The target is a 4Fe-4S ferredoxin-type domain-containing protein from a Dehalococcoidia bacterium, or possibly one domain of it. The site of interest combines two short helical stretches with neighbouring loops and strands.

Target sequence: MSKDSVKSRHFQVNVIAERCKGCSFCIEFCPQHIIRESSEINSKGYHIVVVDDNDKCNGCDICSMICPDFAISVVSIEEKTKEGVEIGHV

The binder is a nanobody, and its starting design has no reliable placement on the target.

Starting sequence: QVQLVETGGGLVQAGGSLRLSCVASGGTIDINSMGWFRQAPGKERDFVAGIEWRNGRAYYQDSVKGRFTISRDNAKNTVYLQMNSLKPEDTAVYYCKALARDYDYGYEPEAVWGRGTLVTVSS

Residues are numbered sequentially along each chain, not by an antibody scheme, and every mutation is in the binder. All structures and binding outcomes here are predictions from modelling, not measurements.

## Valine at 59

Y59, in CDR2, has no assignable contacts yet. Would Y59→V tighten or loosen the predicted grip? Loosen it. The variant also lacks a dependable pose, so contacts cannot explain the drop.

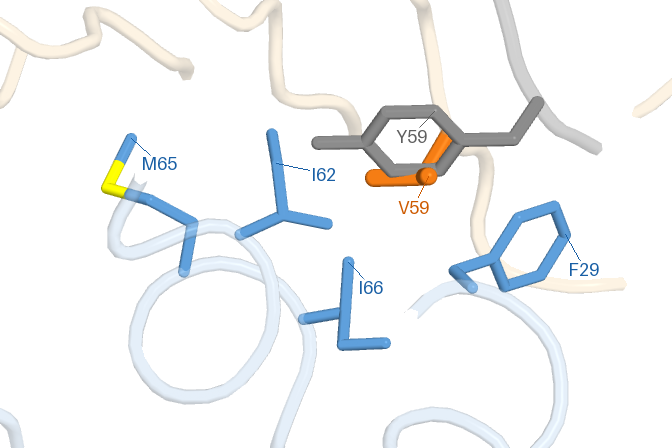
Y59→V near target F29, I62, M65 and I66, with the old side chain gray, the new one orange and target residues blue. These views use one predicted model apiece and draw its polar contacts as dashes; some don't hold up in repeat predictions, and the text doesn't count them.

## Positions 35 and 59

Neither G35, in CDR1, nor Y59 has a known partner. Is G35→S with Y59→F expected to enhance affinity, reduce it or leave it alone? Reduce it. The placement remains uncertain, and neither mutation can be singled out.

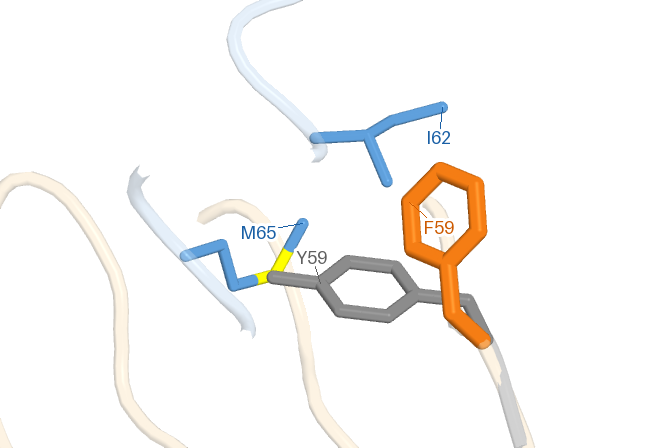
Y59→F near target I62 and M65, with the old binder laid onto the new pose.

## Positions 99 and 108

L99 and E108, in CDR3, are likewise unplaced. Does L99→Y with E108→H hurt predicted binding? Yes. No trustworthy interface appears to show why, and the starting design is kept.

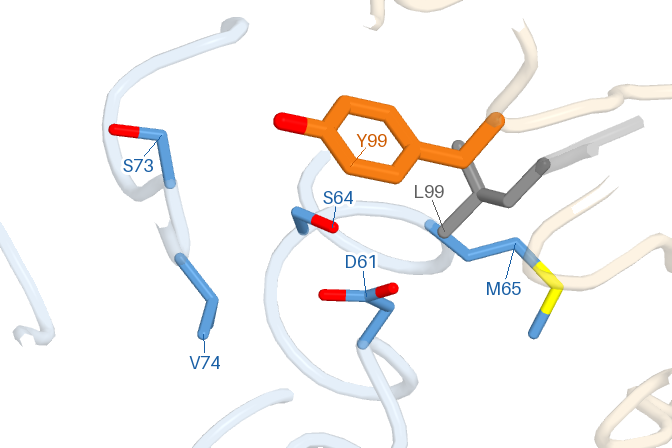
L99→Y near target D61, S64, M65, S73 and V74.

## Histidine at 33

S33, in CDR1, has no defined contacts either. Does S33→H compromise modelled recognition of the target? No, recognition improves, and a credible pose emerges. H33 hydrogen-bonds to the backbone of target C60 and rests against D61, I62 and M65. A ring that both fills space and offers a polar contact probably anchors the loop. This becomes the best design so far.

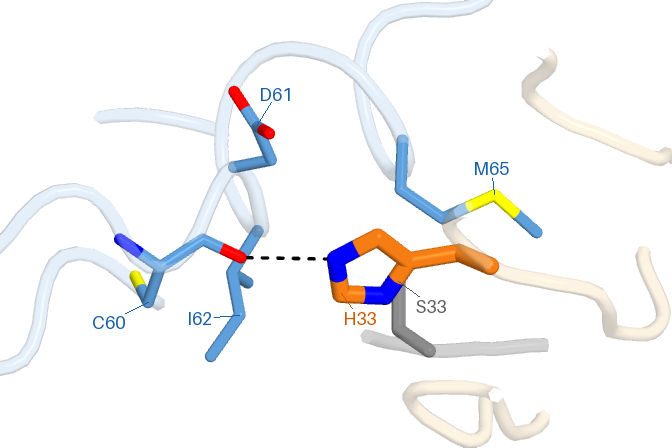
S33→H beside target C60, D61, I62 and M65.

## Two isoleucines

G35 grazes target M65, while Y59 lies against target I62. Would G35→I with Y59→I strengthen or weaken the computed hold? Weaken it greatly, and the pose becomes unreliable. Isoleucine may crowd the space glycine leaves, or fail to replace tyrosine's broad ring, or both.

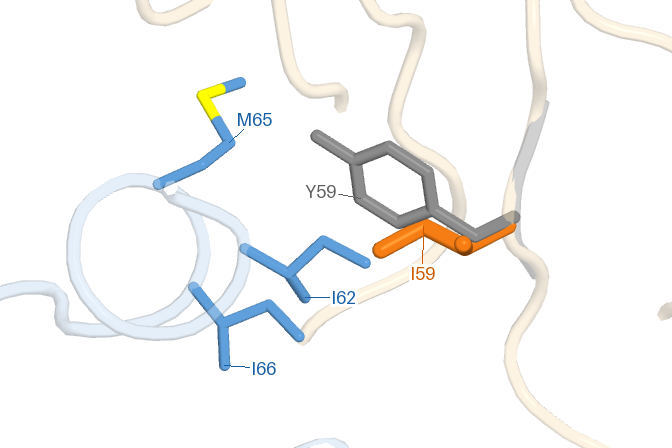
Y59→I near target I62, M65 and I66, with the variant laid onto the earlier pose.

## Positions 33 and 34

H33 bonds to the backbone of target C60, and its neighbour M34 brushes target M65. Is H33→L with M34→Q enhancing, neutral or detrimental for predicted affinity? Strongly detrimental, with no convincing placement left. Leucine cannot make histidine's hydrogen bond, while glutamine may disturb a position that usually faces the nanobody's core.

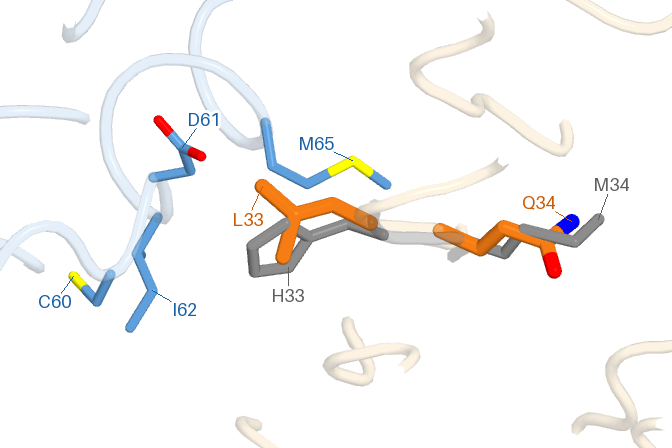
H33→L and M34→Q near target C60, D61, I62 and M65, with the variant laid onto the earlier pose.

## Positions 105 and 110

Y105 and E110, in CDR3, make no lasting contact with the target. Does Y105→D with E110→Y harm binding in the model? No, it helps. D105 still has no steady partner and Y110 only skims target F70, but binder F37 now meets target M65 and binder L99 meets target D61. The gain may come indirectly, from the loop settling differently. Both mutations are carried forward.

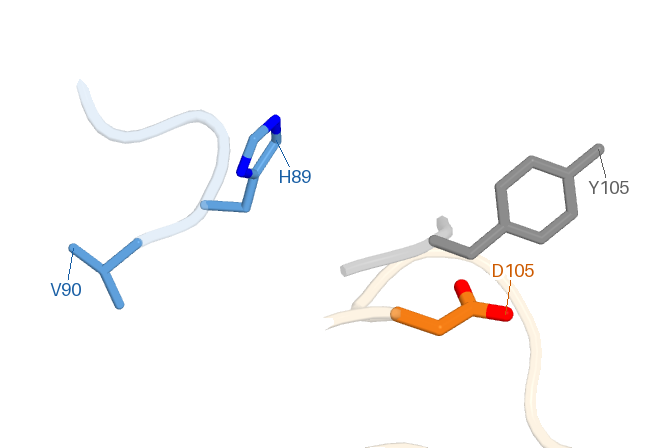
Y105→D near target H89 and V90.

## Serine at 103

Y103, also in CDR3, has no consistent partner. Does Y103→S impair predicted recognition? No, it is about the same. Serine finds no partner either, suggesting that the ring contributes little here. The best design so far is unchanged.

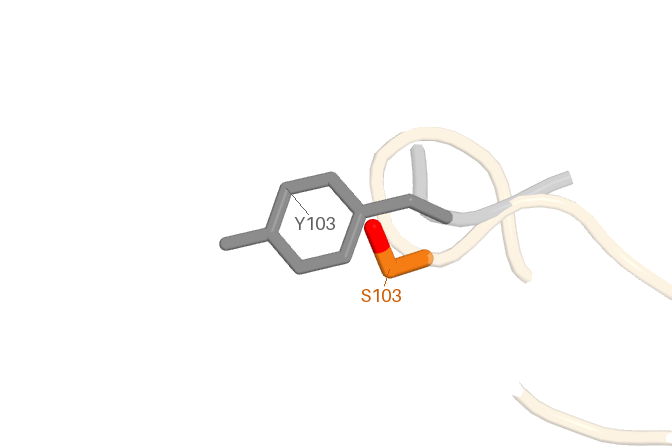
Y103→S, with no target residue close enough to be drawn.

## Positions 57 and 59

In CDR2, R57 just reaches target I62, and Y59 now presses on target F29 and I62. Would R57→F with Y59→D tighten or loosen the modelled grip? Loosen it sharply, leaving no dependable pose. Putting a charge against that hydrophobic patch is a plausible cause, though R57→F may share the blame.

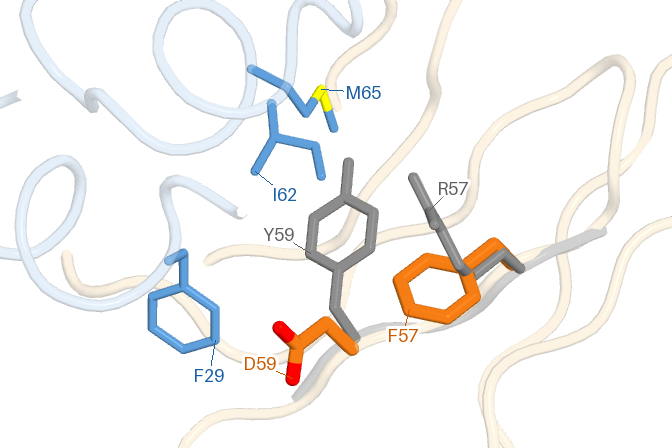
Y59→D and R57→F near target F29, I62 and M65, with the variant laid onto the earlier pose.

## Phenylalanine at 33

H33 combines its bond to target C60 with packing against D61, I62 and M65. How would you classify the predicted effect of H33→F on affinity? Detrimental. F33 still lies against I62 and M65, but loses the hydrogen bond and the D61 contact. This single mutation suggests that a ring is not enough and that histidine's polar nitrogens matter.

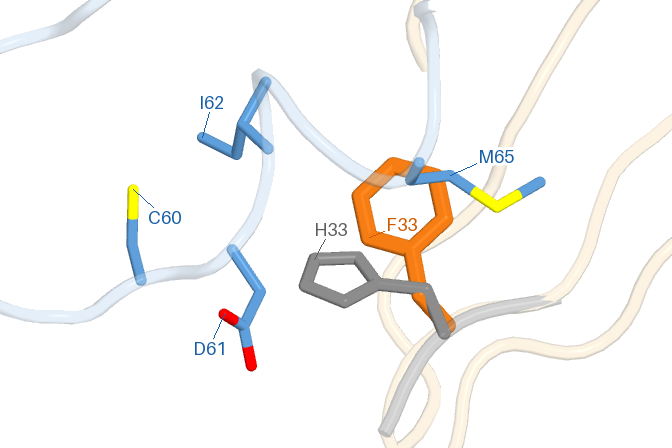
H33→F beside target C60, D61, I62 and M65.

## Positions 33 and 110

H33 sits against target C60, D61, I62 and M65, whereas Y110 lightly touches target F70. Does H33→A with Y110→E hurt computed binding? Yes, severely, and the placement becomes uncertain. Alanine offers neither the ring nor the hydrogen bond, which fits the other substitutions at 33, but restoring E110 may also cost something.

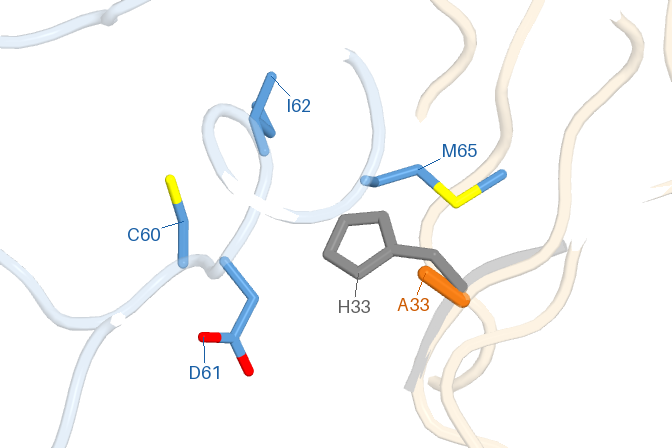
H33→A near target C60, D61, I62 and M65, with the variant laid onto the earlier pose.

## Phenylalanine at 107

Y107, in CDR3, skims the target strand at V74, V75 and S76. Is Y107→F expected to compromise recognition? No, recognition is essentially unaffected. F107 still brushes V74 and V75, so the hydroxyl seems dispensable in this design. The mutation is not kept.

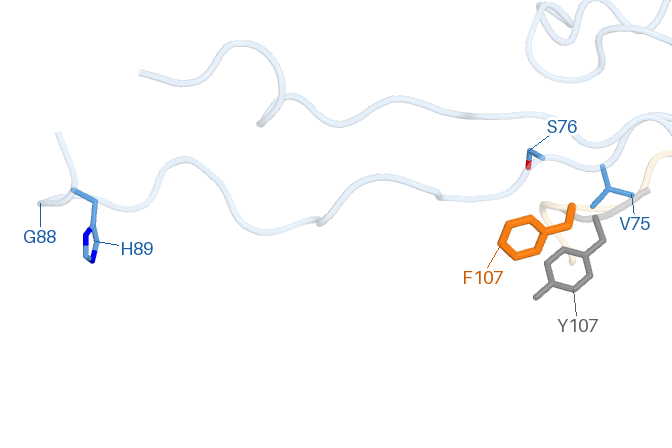
Y107→F near target V75, S76, G88 and H89.

## Aspartate at 108

E108 leans on target V75. Would E108→D firm up or relax the predicted grip? Neither, likely. The shorter side chain makes only slight contact with V75, while binder D62 no longer sits close to the like-charged target E28. These small effects may cancel, and E108 stays.

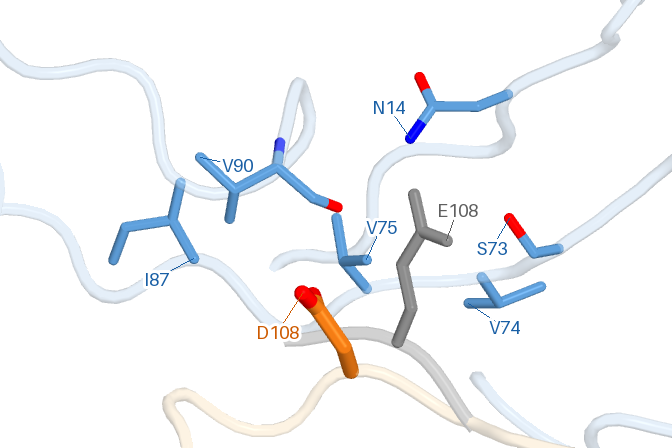
E108→D near target S73, V74 and V75.

## Positions 32 and 106

N32, in CDR1, hydrogen-bonds to target D61, and G106, in CDR3, grazes target S76. Is N32→Q with G106→D enhancing, neutral or detrimental for modelled affinity? About neutral. Q32 loses the bond and only brushes D61, while D106 lightly meets V75 and S76. Either asparagine's bond is worth little or the changes offset each other. Neither is retained.

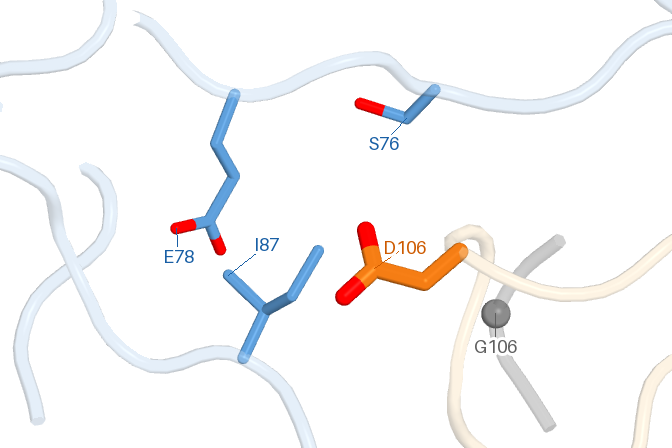
G106→D near target S76, E78 and I87, with the old binder laid onto the new pose.

## Positions 32 and 103

N32 still bonds to target D61, and Y103 has no steady contact. Does N32→R with Y103→S hurt predicted binding? No, it helps greatly. R32 forms a salt bridge with target D61 and a hydrogen bond to the backbone of target G59. S103 remains unengaged, but binder D105 now rests on target R9, with a backbone hydrogen bond, and binder Y107 settles against target V75.

Since Y103→S alone changed little, arginine probably drives the gain: its long, positive side chain suits an acidic residue beside exposed backbone. Both mutations enter the best design so far.

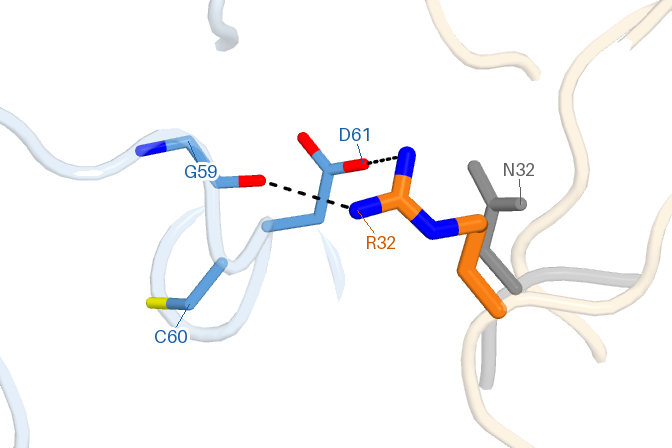
N32→R beside target G59, C60 and D61.

## Positions 32 and 34

R32 engages target G59 and D61, while M34 grazes target M65. Does R32→H with M34→A compromise computed recognition? Yes, badly. H32 touches and hydrogen-bonds to D61, but the salt bridge and G59 bond are gone, as are binder D105's contacts with target R9. A34 still skims M65, and relief of the repulsion between binder D62 and target E28 does not compensate. Losing arginine's charge and reach is a likely cause, though M34→A may contribute.

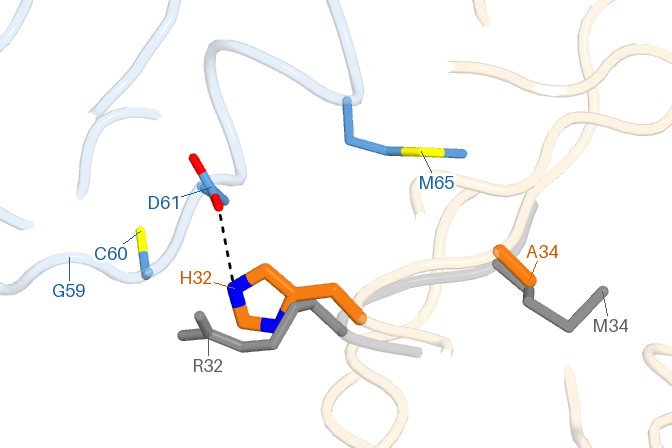
R32→H and M34→A near target G59, C60, D61 and M65.

## What this target wants

The best design overall carries N32→R, S33→H, Y103→S, Y105→D and E110→Y. Its modelled interface is confident, and it is predicted to bind far better than the start.

Final sequence: QVQLVETGGGLVQAGGSLRLSCVASGGTIDIRHMGWFRQAPGKERDFVAGIEWRNGRAYYQDSVKGRFTISRDNAKNTVYLQMNSLKPEDTAVYYCKALARDSDDGYEPYAVWGRGTLVTVSS

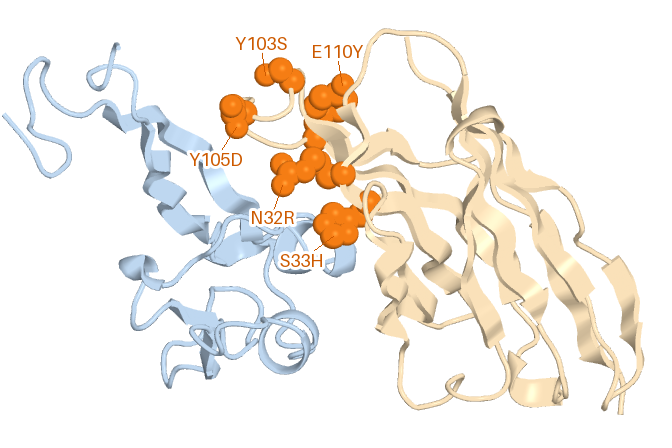
The final complex, with the target pale blue, the binder pale orange and side chains that differ from the start as orange spheres.

Above all, the predictions favor a binder that engages target G59 through M65. That means a long, positive side chain at binder position 32 for target D61, and histidine at 33 to combine packing with a bond to the target's C60 backbone. In the same area, binder R101 adds a second salt bridge to D61, L99 supplies packing, and K97 bonds to the backbone of target S64, M65 and C67.

They also favor aromatic cover for the target's hydrophobic helices. Binder Y59 lies on target F29, I62 and I66, joined by framework F47 on F25, F29 and I66 and framework F37 on M65, I66 and P68. At the edges, binder E44 pairs with target K21, and binder Y107 makes a backbone-to-backbone bond with target S76. The framework contacts, K97 and R101 were never tested by mutation.

Binder positions 103, 107 and 108 appear tolerant of the substitutions tried. The predictions argue against giving up R32 or H33, and against replacing Y59 or M34, although much of that evidence comes from paired mutations.